# Recognition of an AtuA-like ferredoxin-fold domain-containing protein by a nanobody

Target sequence: MKTPCLGDIAHARAGDKGDTSILMIAPYDRADYAALCARLSPTRIAAQFGTVEGRVSVRPSPGLSALTIVLRAQLNGGVTRATTIDPHGKSLSGCLLDMPLFDEAGAS

Starting nanobody (VHH): EVQLVESGGGLVQPGRSLTLSCAASGFTISNSLAGWYRQAPGKQRELVAAILIEITIYADSVKGRFTISRDNAKNSIYLQMNSLRPEDTALYYCAAEDDATGEDYWGQGTQVTVSS

A model of the two together, with the target as the first chain:
Amino acid sequence: MKTPCLGDIAHARAGDKGDTSILMIAPYDRADYAALCARLSPTRIAAQFGTVEGRVSVRPSPGLSALTIVLRAQLNGGVTRATTIDPHGKSLSGCLLDMPLFDEAGAS
Amino acid sequence: EVQLVESGGGLVQPGRSLTLSCAASGFTISNSLAGWYRQAPGKQRELVAAILIEITIYADSVKGRFTISRDNAKNSIYLQMNSLRPEDTALYYCAAEDDATGEDYWGQGTQVTVSS
């Protein structure tokens, strides 16, 4: 049985502006927007992408049922460009959509 | 006063194309999250396509057939709808968020009907 992930309730795309990655994510059903927002903290996103919380910004747009996520590149290190892309060749949006929908800790 | 005004809707046969236009006044759409939403009778409003900067997102049901674009000089967004199907029939709304205030704005909607 597949673990529920954000991709089960939402779709996302990524793009670039300079050294910054920008993701837009929206739920298929507007009723799931609050659940999506609750999962998309800078801490959880930073963990998912192997970066630090200070490089992640999240902007909810509740009227449009969407969120914008900004992933800034490391200013002083070329080494981190390898950590901004999934090593299995997945897009940044695919990586975001693989985030679990529920906390495993809540099951303990 | 902020306004979003849609145009370009109509009755078309399946397989044909339409271009929807949305002109914004009272704020600048260029830095805004903006998009097209649709509501079919008896259904909830759903996202069709959205644009922010160069990033575009599409509902799975319209990928490869619809294209959203923005013309910053005209303060407008567009939806090119190709290969239209009866299930695309809906009232289509333009919406945008003013990035300075966080306020979202909605057009009145333009009807698209795809029927043989």

The site on this AtuA-like protein lay mainly across β-strands, with M24 among its exposed hydrophobic residues and L64 on an adjoining helix. The nanobody's CDR2 covered target M24 and its neighbors H11, R13, I22 and T68. CDR3 met target R59, S61 and G63, while CDR1 and framework residue Y37 rested against target L64.

Residues are numbered sequentially along each chain, not by an antibody scheme. All structures and changes in binding described here were computed, not measured. Each candidate was made from, and compared with, the best design so far, called the reference.

## I57H

The first candidate put histidine in place of CDR2 residue I57, which lay against target H11, R13 and M24. Predicted affinity fell sharply, and the mutation was discarded. No reliable bound arrangement emerged, but a rigid, polar ring may be a poor substitute for an aliphatic chain beside M24.

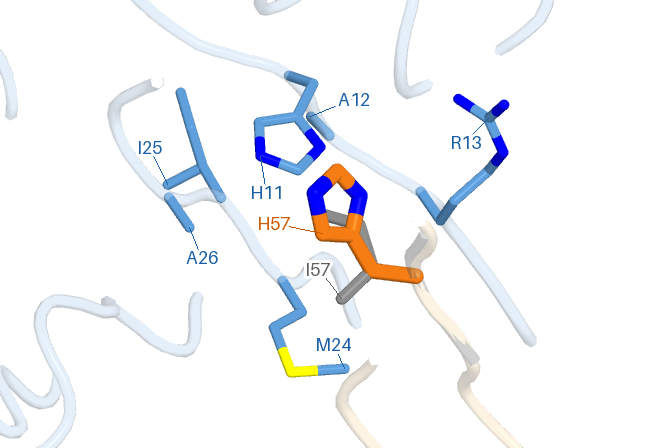
I57H laid onto the reference pose, with the old side chain in gray, the new one in orange, and target residues including H11, R13 and M24 in blue. In every panel, a dashed line is a polar contact in that particular model; the text follows the consensus of the predictions, so the two can differ.

## I53Y

I53 in CDR2, which only grazed target K17 and I22, became tyrosine. The candidate was predicted to bind better and became the reference. Y53 packed against both residues, probably because its ring offered more reach and a broad face for their aliphatic carbons. The gain came despite the loss of contacts from binder I57 to target R13 and from binder D104 to target G63.

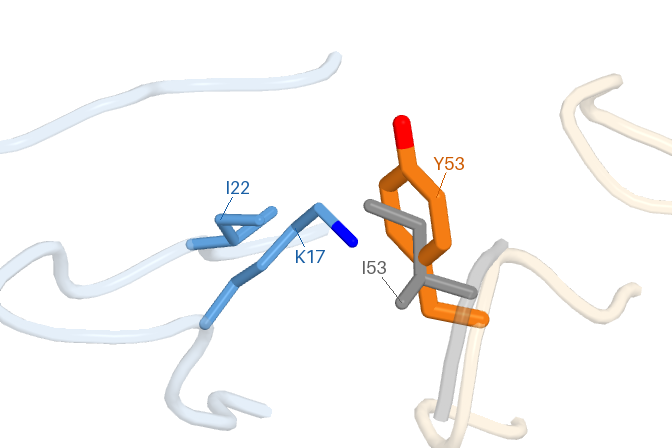
I53Y beside target K17 and I22.

## L33I

In CDR1, L33 touched target M24 and L64 and was exchanged for its isomer, isoleucine. Predicted binding was essentially unchanged, so leucine stayed. I33 kept both partners, suggesting that the branch point mattered little at this size. Elsewhere, binder A50 and I57 regained some packing, while binder D99 lost a backbone hydrogen bond to target R59.

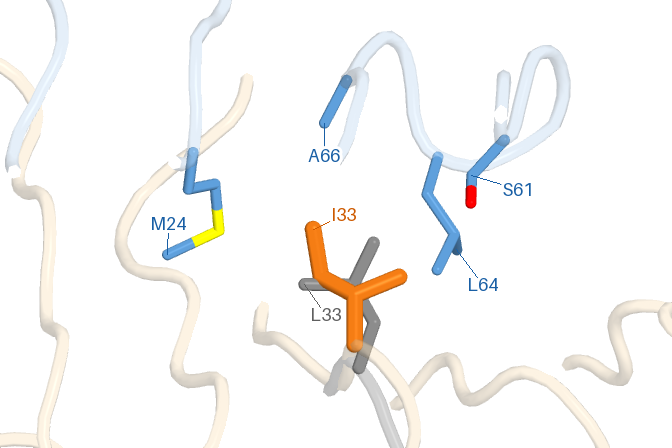
L33I with target M24, S61, L64 and A66.

## E97Y

Tyrosine replaced CDR3 residue E97, which formed a salt bridge with target R59 and both touched and hydrogen-bonded to target S61. The result was a large predicted loss, and E97 was retained. The complex could not be modelled with confidence. A bulky, neutral ring would forfeit the charge pairing and might also crowd the site.

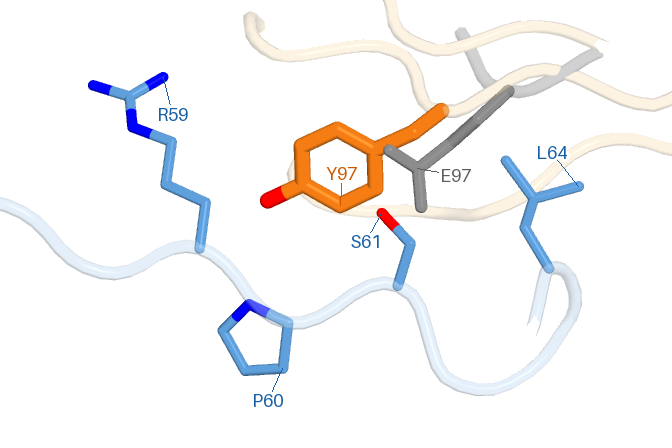
E97Y near target R59, P60, S61 and L64.

## I57Q

Binder I57, now in contact with target H11, A12 and M24, was changed to glutamine. This candidate was predicted to bind far worse and was set aside. Its placement was uncertain, but the result suggested, as with histidine, that a polar group suited this position poorly.

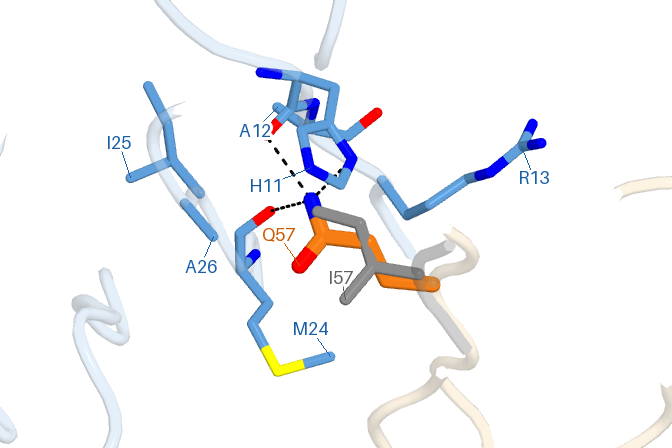
I57Q among target residues including H11, A12 and M24.

## D99F

CDR3 residue D99, whose backbone hydrogen-bonded to target R59, became phenylalanine. Predicted affinity stayed about level, and the reference stood. F99 leaned against R59 instead, so packing on the arginine may have offset the missing hydrogen bond.

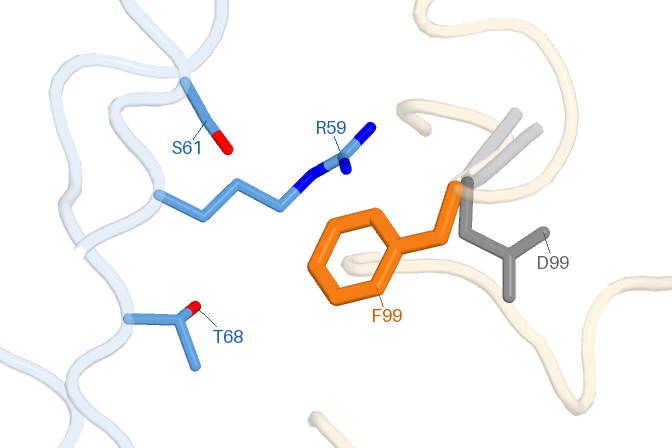
D99F with target R59, S61 and T68.

## D104S

D104 in CDR3 rested on target L64 and was shortened to serine. The mutation was computed to be unfavorable and was dropped. S104 merely brushed target G63, and binder I57 lost contact with target A12. Reduced packing or removal of the negative charge could have contributed.

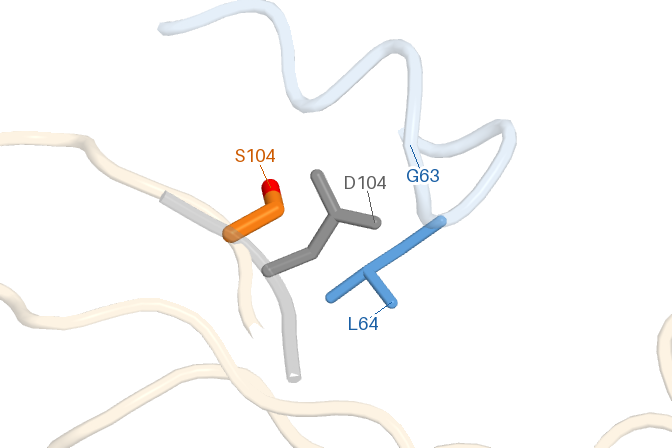
D104S beside target G63 and L64.

## L33F

Phenylalanine was introduced at binder L33, which sat against target M24 and L64. Predicted binding was greatly reduced, and leucine remained. The ring kept both contacts and reached target A66, while binder D60 gained a hydrogen bond to target Y28. These additions did not explain the loss; possibly the ring was too large to fit without strain.

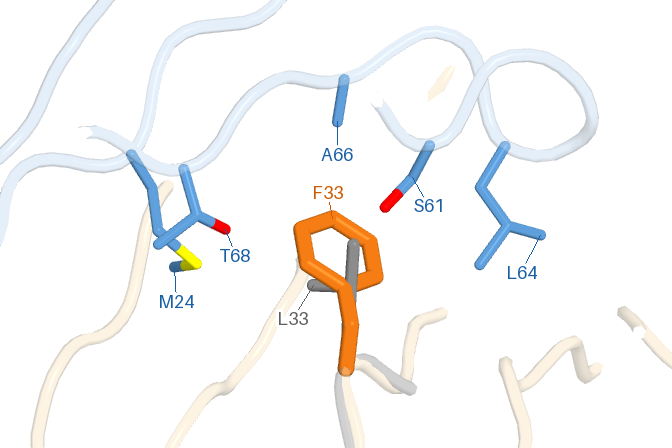
L33F among target M24, S61, L64, A66 and T68.

## E54Q

CDR2 residue E54, which had no consistent partner on the target, was converted to its amide, glutamine. Predicted affinity fell, so glutamate was kept. Q54 did form a hydrogen bond to the backbone of target D16, leaving the loss unexplained by contacts. The acid may have supplied a longer-range attraction to nearby target K17.

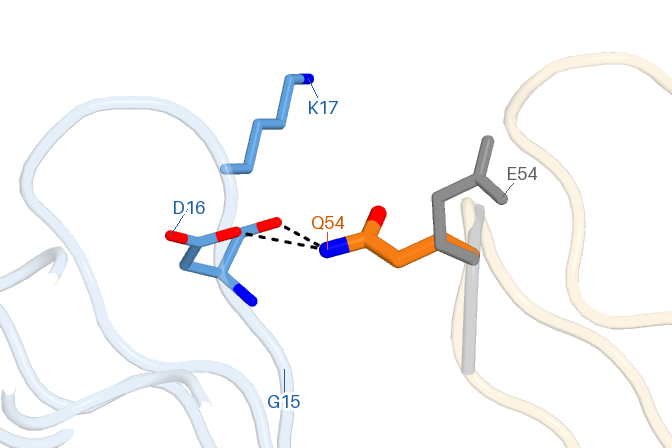
E54Q near target G15, D16 and K17.

## E97D

Binder E97, the partner of target R59 and S61, was shortened to aspartate. There was no appreciable predicted change, and the mutation was not adopted. D97 preserved the salt bridge and hydrogen bond and also touched target L64. Set beside E97Y, this suggested that the carboxylate mattered more than the length of its tether.

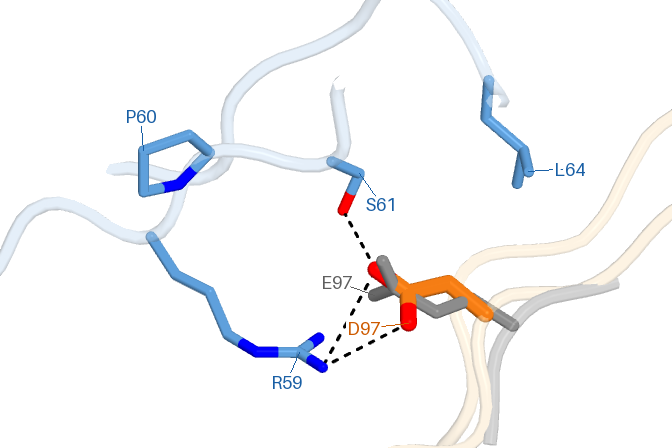
E97D with target R59, P60, S61 and L64.

## I57V

Valine removed one carbon from binder I57, where it met target H11, A12 and M24. A large predicted loss followed, and the candidate was rejected. No dependable pose was obtained. Since valine is also nonpolar, the position appeared to need reach as well as hydrophobicity.

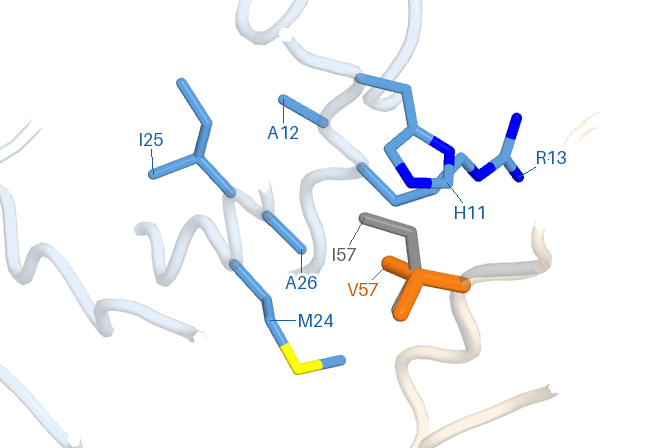
I57V laid onto the reference pose, near target residues including H11, A12 and M24.

## D104N

Binder D104, lying against target L64, became asparagine, a neutral residue of similar shape. The candidate was predicted to bind worse and was not carried forward. N104 touched both G63 and L64 of the target, so lost packing was an unlikely cause. Charge was the more plausible factor, although D104 had shown no salt bridge to the target.

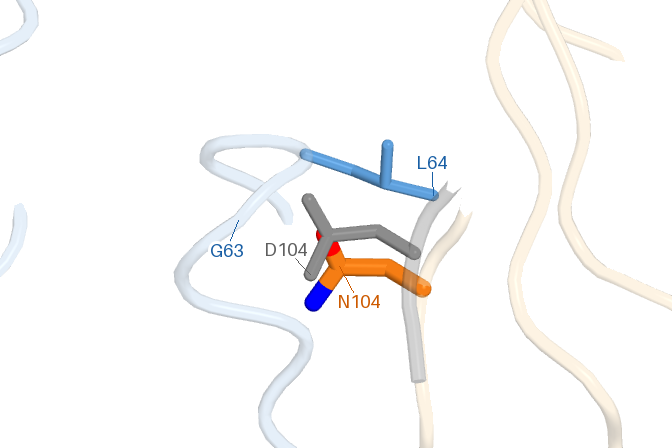
D104N alongside target G63 and L64.

## D104Y

The same aspartate beside target L64 was next replaced by tyrosine. This was computed to be strongly unfavorable, and D104 stayed. The nanobody could not be placed reliably. Added bulk may have compounded the loss of charge shared with serine and asparagine.

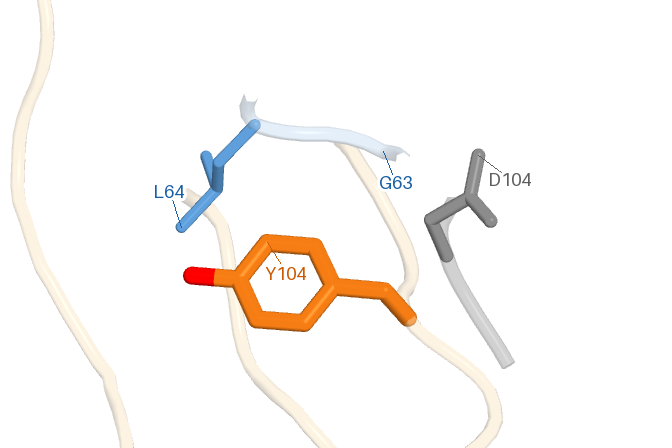
D104Y next to target G63 and L64.

## Y58E

Glutamate replaced CDR2 residue Y58, which made a backbone hydrogen bond to target H11. Predicted binding was about the same, leaving the reference in place. The bond persisted, as is reasonable for an interaction that does not use the side chain. Binder I57 also touched target R13, and binder D98 gained a backbone hydrogen bond to target R59, without evident benefit.

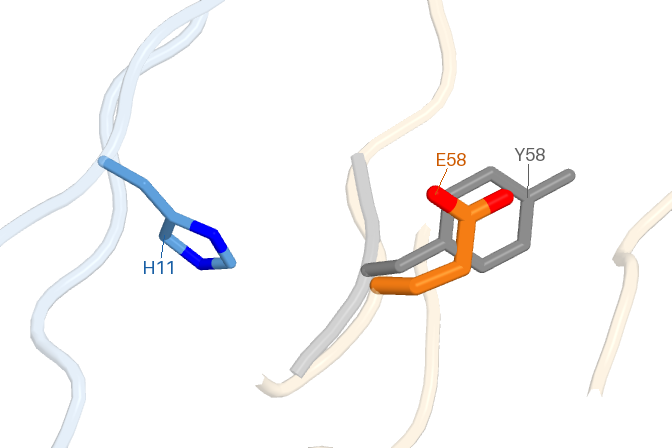
Y58E beside target H11.

## Y53T

Binder Y53, packed against target K17 and I22, was reduced to threonine. Predicted affinity dropped steeply, and tyrosine was retained. T53 made no lasting contact with the target, and new interactions at binder A50, T56 and I57 did not compensate. A short side chain apparently could not span the gap that the ring had filled.

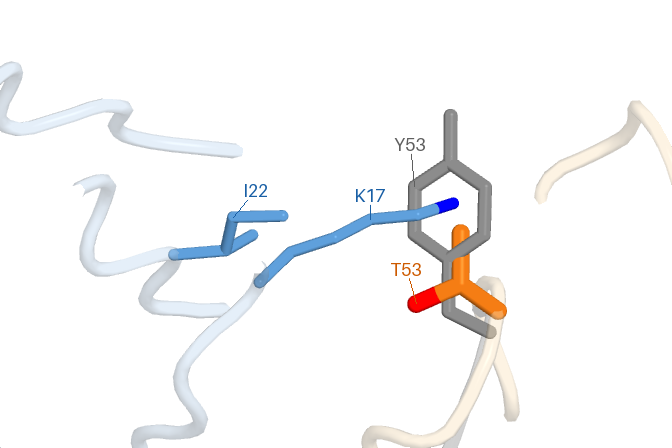
Y53T with target K17 and I22.

## I57N

Asparagine took the place of binder I57 against target H11, A12 and M24. Predicted binding was much reduced, and the reference was kept. N57 hydrogen-bonded to target H11 and touched R13, but no longer met A12 or M24. The polar bond probably could not repay the lost packing and the cost of stripping water from an amide.

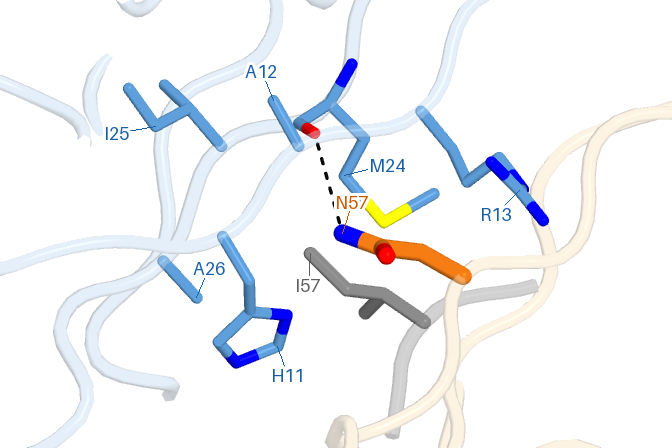
I57N among target residues including H11, R13 and M24.

## I57M

Binder I57, still resting on target H11, A12 and M24, was changed to methionine. Predicted affinity rose, and I53Y/I57M became the reference. M57 held the same partners and added target R13. Its longer, flexible chain probably followed the strand surface more closely, combining the reach that valine lacked with a hydrophobicity missing from histidine and the amides.

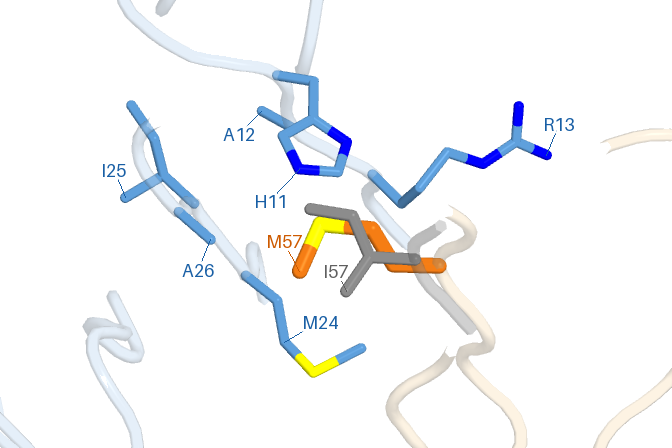
I57M with target H11, A12, R13, M24, I25 and A26.

## L52Y

CDR2 residue L52, in contact with target M24 and T68, became tyrosine. Predicted binding was improved, and the mutation joined the reference. Y52 had the same partners, but its neighbors shifted: binder A50, I55 and M57 gained contacts with target M24, L23 and I25, respectively. Packing was lost between binder I55 and target G15, and between binder E97 and target S61. The ring may have filled the space more fully and helped seat CDR2 on the strands.

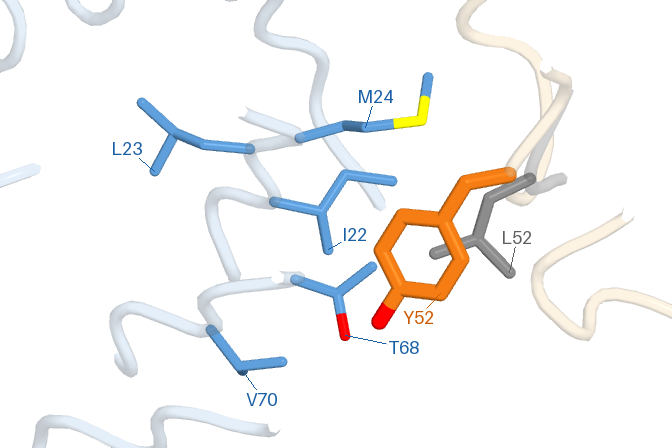
L52Y among target I22, L23, M24, T68 and V70.

## L52Y/I53Y/I57M and the preferences of the site

The best design overall carried three CDR2 mutations, L52Y/I53Y/I57M. It was predicted to bind far better than the starting nanobody, and its interface was modelled with confidence.

Final sequence: EVQLVESGGGLVQPGRSLTLSCAASGFTISNSLAGWYRQAPGKQRELVAAIYYEITMYADSVKGRFTISRDNAKNSIYLQMNSLRPEDTALYYCAAEDDATGEDYWGQGTQVTVSS

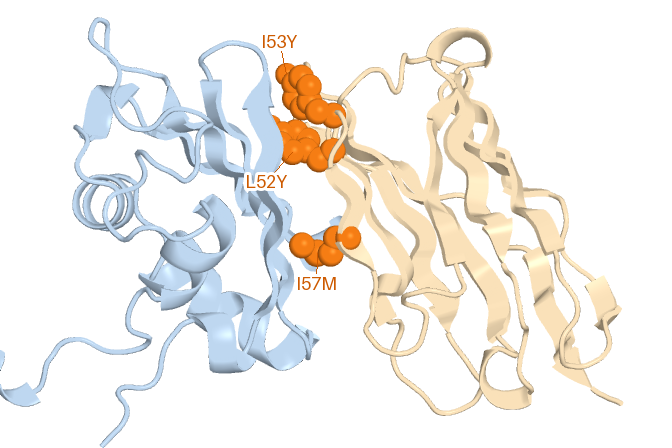
The whole final complex, with the target in pale blue, the binder in pale orange and the L52Y/I53Y/I57M side chains as orange spheres.

The predictions favored broad, largely nonpolar coverage of the target's strands by CDR2. That meant tyrosine at binder position 52 over target M24 and T68, tyrosine at 53 against target K17 and I22, and a long, flexible hydrophobic chain at 57 near target H11 and M24. Binder I55 shared this surface, and framework Y37 and W106 lay against target L64, though none of these was varied.

Around this core, the predictions favored leucine or isoleucine at binder position 33 and an acid of either length at 97, facing target R59 and S61. They also favored keeping binder E54 and D104, for less certain reasons, while positions 58 and 99 each tolerated the replacement tried. The changes to avoid, by the same predictions, were polar or shortened side chains at 57, a small residue at 53, aromatic bulk at 33, 97 or 104, and removal of the negative charge at 54 or 104.